# Substitutions in a minibinder designed against Cereibacter RusA

Target sequence: MTVAFPCRIELPWPPKELSPNARPHRMVLAKRKREYRADCAWLAKAACGKLNAQRAELRFTFRPPDRKGRDKDNMIASIKAGIDGLADALGVDDRRFEMDFEIGEPVKNGAVIVEVTPA

Starting binder sequence: QHESSSERERRRELRQLFREFQENFRELAQELREIRKSGSDGGYRRARIFERAMKQLARRFRERVREILQ

The two are predicted to dock like this:
């Protein structure tokens, strides 16, 4: 049976330790990556479930936690573990994701909105 | 019981769907409990997101049941 597409996943803003500019202790970084990956996998499973497809189109909208200037490439890098979690949950290899990224309006605490369409 | 081939398939789909929903909902509820126990450092935001996710899972389940039964 089909889920209505695009299905929308709301991800938490990545913890600051996952920023490429951060230099956290190795064990802290590993823990933050595992947690973020697991969180994103659960949120994708709840919203979309496993796709019956080998490819997927994902549109990411970053909603930063404040109005400070932020580098888009750093935001993309910060969610890498989350993208791995999406792949885990959707059952699609992340090499088969076609991804677009844009920046939206800030929101308290930040969020990353993902709109998923099987391809 | 005198079910057609399509009725048997529909019943199998519903059983599988119900099992998947029960497992996912239980696991998500357990994760939410762990998030609440851990306390501060964004735990409240994670809890709210997971509360929304549980509602989404339940909504998606109900929608899938309706699709199968129509």
């Amino acid at each position: 049976m089909t889920v209505a597409f695009p299905c929308r996943i709301e991800l938490p803003w990545p913890p600051k330790e996952l920023s490429p500019n951060a230099r956290p202790h190795r064990m802290v970084l590993a823990k933050r990556k595992r947690e973020y990956r697991a969180d994103c996998a659960w949120l994708a499973k709840a919203a979309c479930g496993k796709l019956n497809a080998q490819r997927a189109e994902l549109r990411f909208t970053f909603r930063p936690p404040d109005r400070k200037g932020r580098d888009k490439d750093n935001m993309i890098a910060s969610i890498k573990a989350g993208i791995d979690g999406l792949a885990d949950a959707l059952g699609v290899d992340d090499r088969r994701f076609e991804m677009d990224f844009e920046i939206g309006e800030p929101v308290k605490n930040g969020a990353v909105i993902v709109e998923v369409t099987p391809a | 019981q005198h079910e057609s081939s399509s009725e048997r398939e529909r019943r199998r789909e519903l059983r599988q769907l119900f099992r998947e929903f029960q497992e996912n909902f239980r696991e998500l509820a357990q994760e939410l409990r762990e998030i609440r126990k851990s306390g501060s450092d964004g735990g409240y935001r994670r809890a709210r997101i997971f509360e929304r996710a549980m509602k989404q899972l339940a909504r998606r389940f109900r929608e899938r049941v309706r699709e199968i039964l129509q």

The target is the endodeoxyribonuclease RusA from Cereibacter, and the binder is a 70-residue minibinder built around two helices. The site centers on a target helix that presents Asp39, Trp42, Leu43, Lys45, Ala46 and Ala47.

In the starting complex, binder Glu27 and Leu28 of helix 1 and Phe50 of helix 2 rest against target Trp42. Further along helix 2, Gln56 and Leu57 meet the target alanines, and Arg60 hydrogen-bonds to the neighboring backbone. Binder Ile49 lies against target Pro12 and Leu43, while binder Arg46 and Arg52 form salt bridges with target Asp39 and Glu10, respectively.

All structures and binding outcomes here are computed estimates, and none has been measured. Each variant is made from and compared with the template, the best design up to that point. Substitutions always refer to the binder.

## The surface around target Trp42 and Ala46

With p.Leu57Lys, predicted binding is sharply reduced. Leu57 of helix 2 sits against target Ala46, whereas the lysine variant cannot be placed on the target with confidence. An alanine methyl group offers nothing to balance a charge, and target Lys45 is nearby, so a positive side chain probably suits this spot poorly.

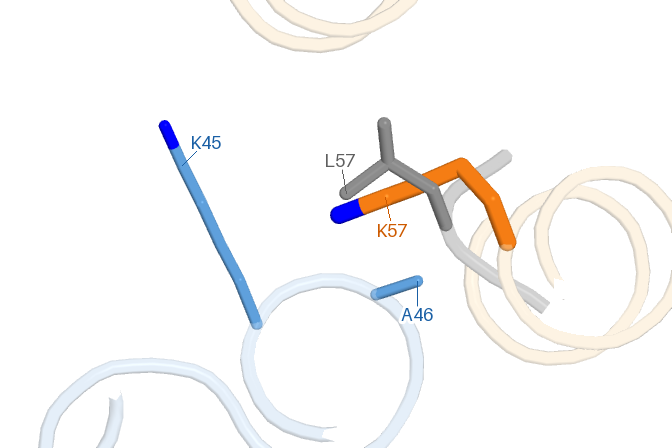
The p.Leu57Lys substitution near target Lys45 and Ala46, with the old side chain in gray, the new one in orange and target residues in blue. The close-ups each come from a single predicted structure, whose polar contacts are dashed; some don't hold up in repeat predictions, and the text doesn't count them.

The helix 2 pair p.Arg46Tyr/p.Phe50Met reduces predicted binding. In the template, binder Arg46 pairs with target Asp39, and Phe50 lies against Asp39 and Trp42. Tyrosine cannot form that salt bridge, and methionine replaces a flat ring with a flexible chain. Either could matter, but the two are not separated here and the variant's pose is uncertain.

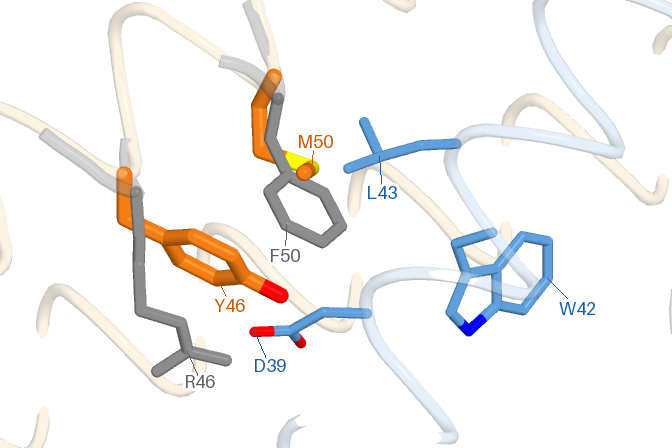
The p.Arg46Tyr/p.Phe50Met variant laid onto the template's pose, with target Asp39, Trp42 and Leu43.

For p.Glu27Leu/p.Leu57Tyr, predicted binding is essentially unchanged. Binder Leu27 touches target Trp42 as the glutamate did, Tyr57 keeps the contact with target Ala46, and binder Asn24 also settles against Trp42. Both positions appear to accept another side chain that covers the same nonpolar surface, although opposing effects could cancel. The starting design remains the template.

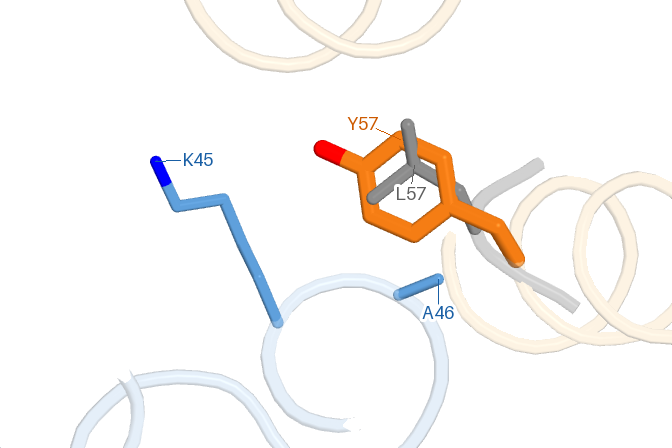
The p.Leu57Tyr substitution beside target Lys45 and Ala46.

The helix 1 substitution p.Leu28Ile also leaves predicted binding about where it was. Isoleucine matches leucine in size and hydrophobicity and likewise rests on target Trp42, so the shifted branch point seems to matter little. Leu28 is retained.

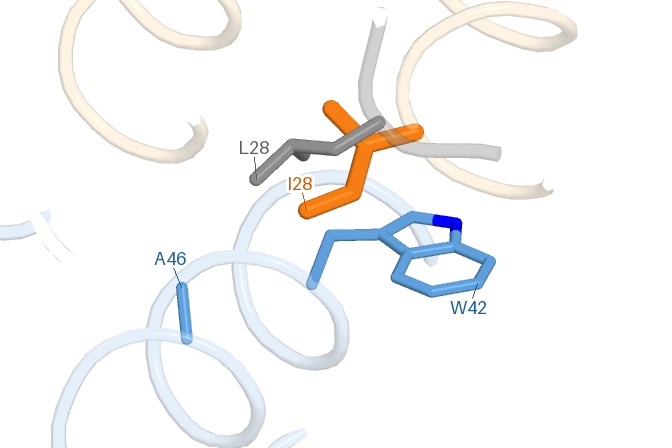
The p.Leu28Ile substitution with target Trp42 and Ala46.

Introducing p.Asn24His reduces predicted binding. Asn24, also in helix 1, only grazes target Trp42 and Lys45, and no reliable pose emerges with histidine. The larger ring may fit badly beside these residues, but the template's faint contacts do not establish a cause.

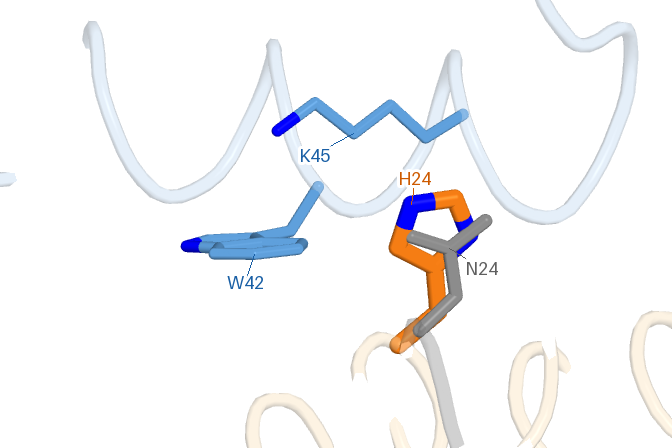
The p.Asn24His substitution near target Trp42 and Lys45.

## The start of helix 2 and the face of helix 1

With p.Gly42Thr, predicted binding is improved. Binder Gly42, at the start of helix 2, has no persistent contact with the target. Threonine lies against target Arg32 and Glu35 and hydrogen-bonds to Glu35. The preceding binder loop engages as well, with Ser40 hydrogen-bonding to target Lys31 and Asp41 forming a salt bridge with Arg32. Binder Arg46 gains packing against target Asp39, while binder Arg45 leaves target Asn109.

A small side chain with both a hydroxyl and a methyl group plausibly suits this charged patch, and replacing glycine may also steady the backbone. This variant becomes the template.

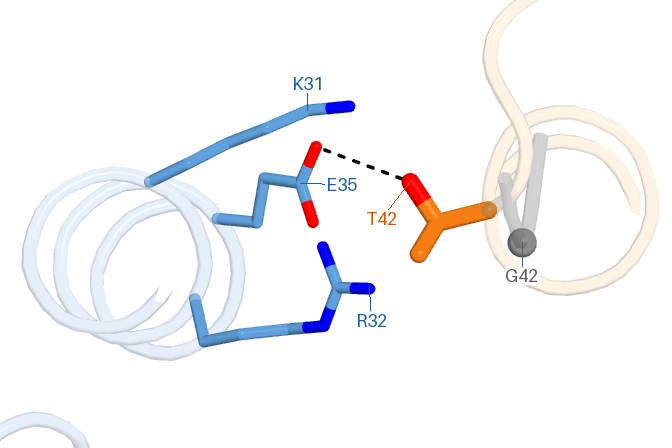
The p.Gly42Thr substitution near target Lys31, Arg32 and Glu35, with the previous binder laid onto the new pose.

Predicted binding is reduced by p.Leu28Ile/p.Leu57Phe. The new residues still touch target Trp42 and Ala46, respectively. Binder Asn24 gains a hydrogen bond to target Lys45, and binder Arg60 reaches target Met1. However, Ser40 loses its hydrogen bond to target Lys31, and Thr42 loses both its packing on Arg32 and its hydrogen bond to Glu35. The pair may shift the binder enough to loosen that distant patch. Isoleucine alone was neutral in the earlier template, which casts suspicion on phenylalanine without isolating it.

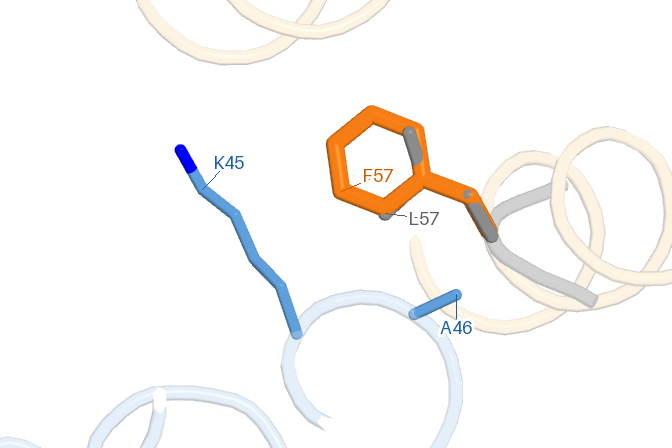
The p.Leu57Phe substitution beside target Lys45 and Ala46.

The substitution p.Leu17Glu improves predicted binding. Neither residue at this helix 1 position makes a lasting contact with the target, so the contacts do not explain the gain. An indirect effect on the binder's fold or overall charge is possible. Glu17 joins Thr42 in the template.

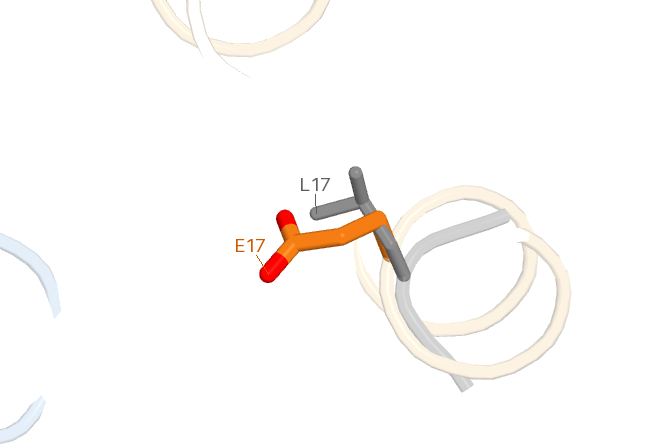
The p.Leu17Glu substitution, with no target residue close enough to be drawn.

Under p.Thr42Arg, predicted binding is reduced. In the current template, Thr42 hydrogen-bonds to target Lys31 and Glu35 and lies against Arg32 and Glu35. Arginine makes a salt bridge with Glu35 but brings its positive charge close to target Arg32. Binder Asp41 loses its salt bridges to Lys31 and Arg32, and Ile49 loses contact with target Asp39. Repulsion and added bulk likely outweigh the new ion pair, so threonine stays.

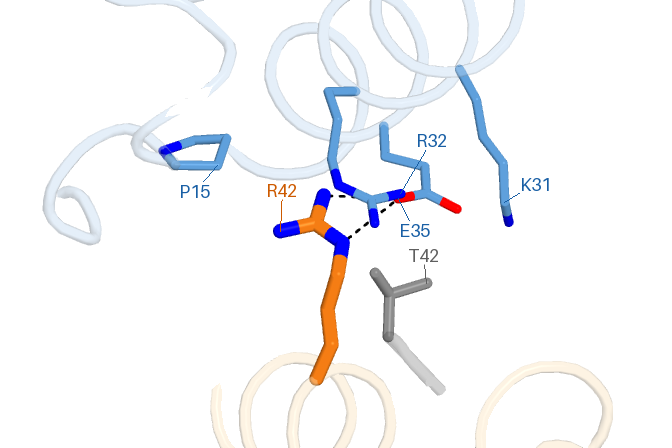
The p.Thr42Arg substitution among target Pro15, Lys31, Arg32 and Glu35.

## The body of helix 2

The charge reversal p.Arg45Glu leaves predicted binding roughly unchanged. Binder Arg45 only brushes target Asp39, and glutamate has no consistent partner. Elsewhere, binder Glu67 loses contact with target Met1. Position 45 appears too peripheral for its charge to matter much, and the substitution is not carried forward.

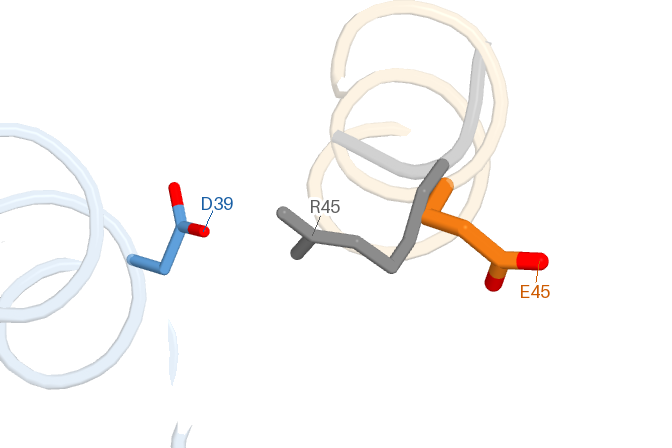
The p.Arg45Glu substitution near target Asp39.

With p.Phe50Asp, predicted binding falls steeply. Phe50 rests on target Trp42, and the aspartate variant has no dependable pose. The substitution removes a broad nonpolar surface and puts a negative charge near target Asp39, both plausible costs. Together with the earlier methionine-containing variant, this suggests that an aromatic ring suits the position, although only aspartate is tested alone.

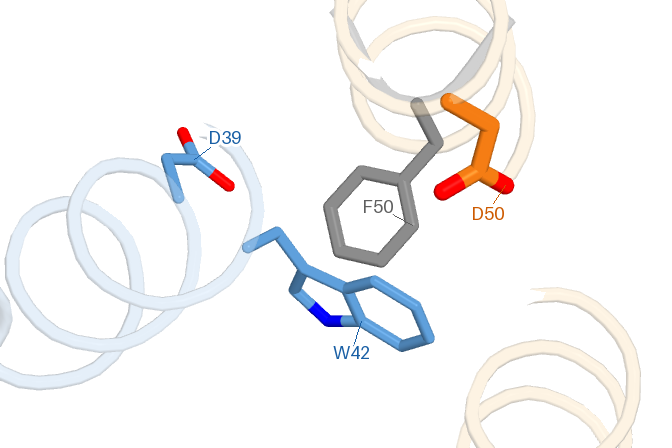
The p.Phe50Asp substitution beside target Asp39 and Trp42.

The pair p.Ala53Met/p.Gln56Gly also brings a large reduction in predicted binding. Binder Ala53 faces target Trp42, Leu43 and Ala46, making only light contact, and Gln56 rests on target Ala46. The variant's placement is uncertain. Methionine may be too large for the space between the helices, while glycine removes a contacting side chain and tends to destabilize a helix. Their contributions cannot be separated.

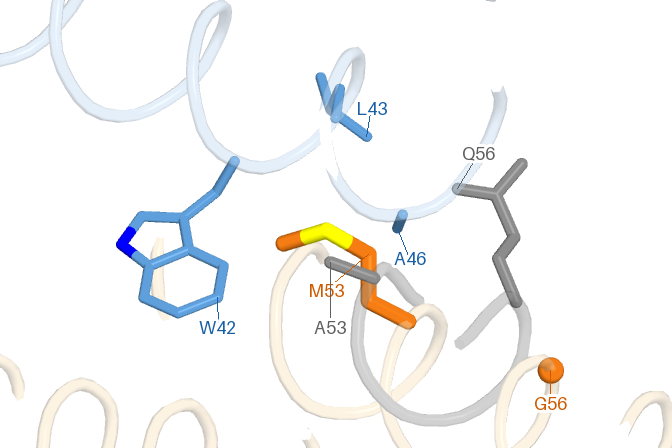
The p.Ala53Met/p.Gln56Gly substitutions with target Trp42, Leu43 and Ala46.

## The margins of the interface and the alanine patch

Predicted binding is about the same with p.Glu67Asp. Near the end of helix 2, Glu67 touches target Met1, whereas the shorter aspartate just skims target Thr2. Binder Arg60 also loses its hydrogen bond to the backbone of target Ala46. The contact with the target's N-terminus seems to contribute little, and the template is kept.

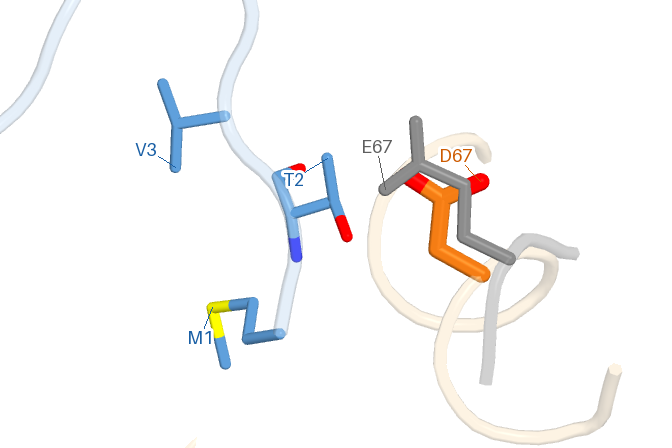
The p.Glu67Asp substitution near target Met1, Thr2 and Val3.

The combination p.His2Phe/p.Glu27Ala reduces predicted binding. Position 2, in the binder's N-terminal tail, stays out of regular contact with either residue. Ala27 still touches target Trp42, and binder Glu67 loses its contact with target Met1. Alanine may cover less of the tryptophan than glutamate or the previously tolerated leucine, but an effect of Phe2 cannot be excluded.

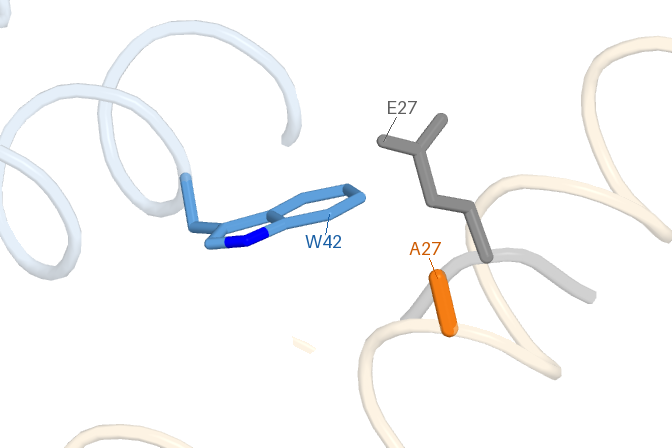
The p.Glu27Ala substitution beside target Trp42.

With p.Gln56Val/p.Arg64Ile, both in helix 2, predicted binding is improved. Gln56 touches only target Ala46 in the template, while valine rests on both Ala46 and Ala47, and binder Arg60 gains packing against the same alanines. Arg64 makes glancing contact with target Thr2 and Val3, and isoleucine has no stable partner. Binder Glu67 again leaves Met1. A compact hydrophobic residue against the alanine methyl groups is a plausible source of the gain, though neither substitution is tested alone. Both enter the template.

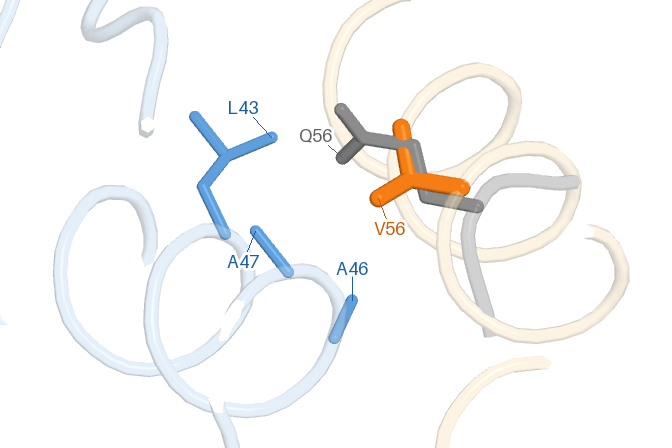
The p.Gln56Val substitution with target Leu43, Ala46 and Ala47.

The helix 1 substitution p.Glu20Ala greatly reduces predicted binding. Neither glutamate nor alanine contacts the target consistently. The variant even gains contacts: binder Arg45 and Arg52 form salt bridges with target Asp39 and Glu10, respectively, and Phe50 touches Asp39. These changes do not account for the loss. Glu20 may support the binder's own structure or charge balance, and it is retained.

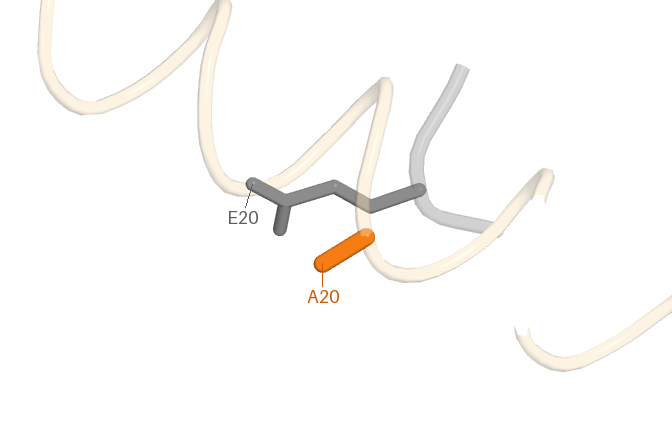
The p.Glu20Ala substitution, with no target residue near enough to be drawn.

## The resulting interface

The best design carries p.Leu17Glu/p.Gly42Thr/p.Gln56Val/p.Arg64Ile. Its predicted binding is greatly improved over the starting design, and its interface is modelled with confidence.

Final binder sequence: QHESSSERERRRELRQEFREFQENFRELAQELREIRKSGSDTGYRRARIFERAMKVLARRFREIVREILQ

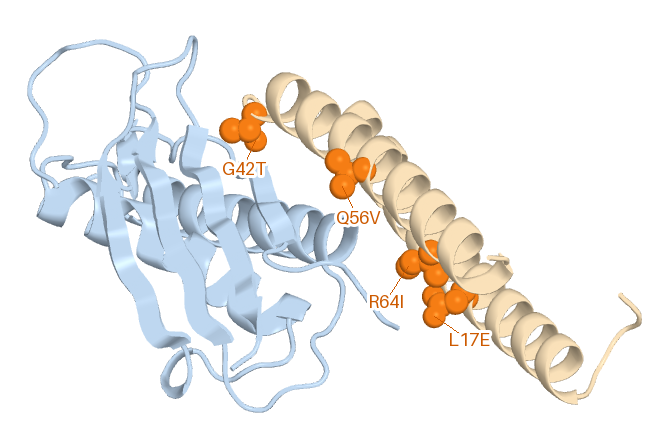
The whole final complex, with the target in pale blue, the binder in pale orange and side chains that differ from the start as orange spheres.

The predictions favor a binder that covers the nonpolar face of the target helix. Target Trp42 is best served by phenylalanine at binder position 50, leucine or isoleucine at 28, and probably a side chain longer than alanine at 27. Target Ala46 and Ala47 suit aliphatic residues such as binder Val56 and Leu57. Binder Ile49 covers target Pro12 and Leu43, although it was never varied.

Polar contacts flank this core. At target Lys31, Arg32 and Glu35, the predictions favor a small hydrogen-bonding residue, binder Thr42, supported by Ser40 and Asp41. Binder Arg46 pairs with target Asp39, Asn24 hydrogen-bonds to target Lys45, and Arg52 and Arg60 hydrogen-bond to the target backbone. Glutamates at binder positions 17 and 20 are favored for reasons the contacts do not reveal.

The predictions disfavor aspartate at binder position 50, lysine at 57, arginine at 42 and histidine at 24. On the weaker evidence of paired substitutions, they also argue against bulk at 53, glycine at 56, phenylalanine at 57 and loss of the arginine at 46.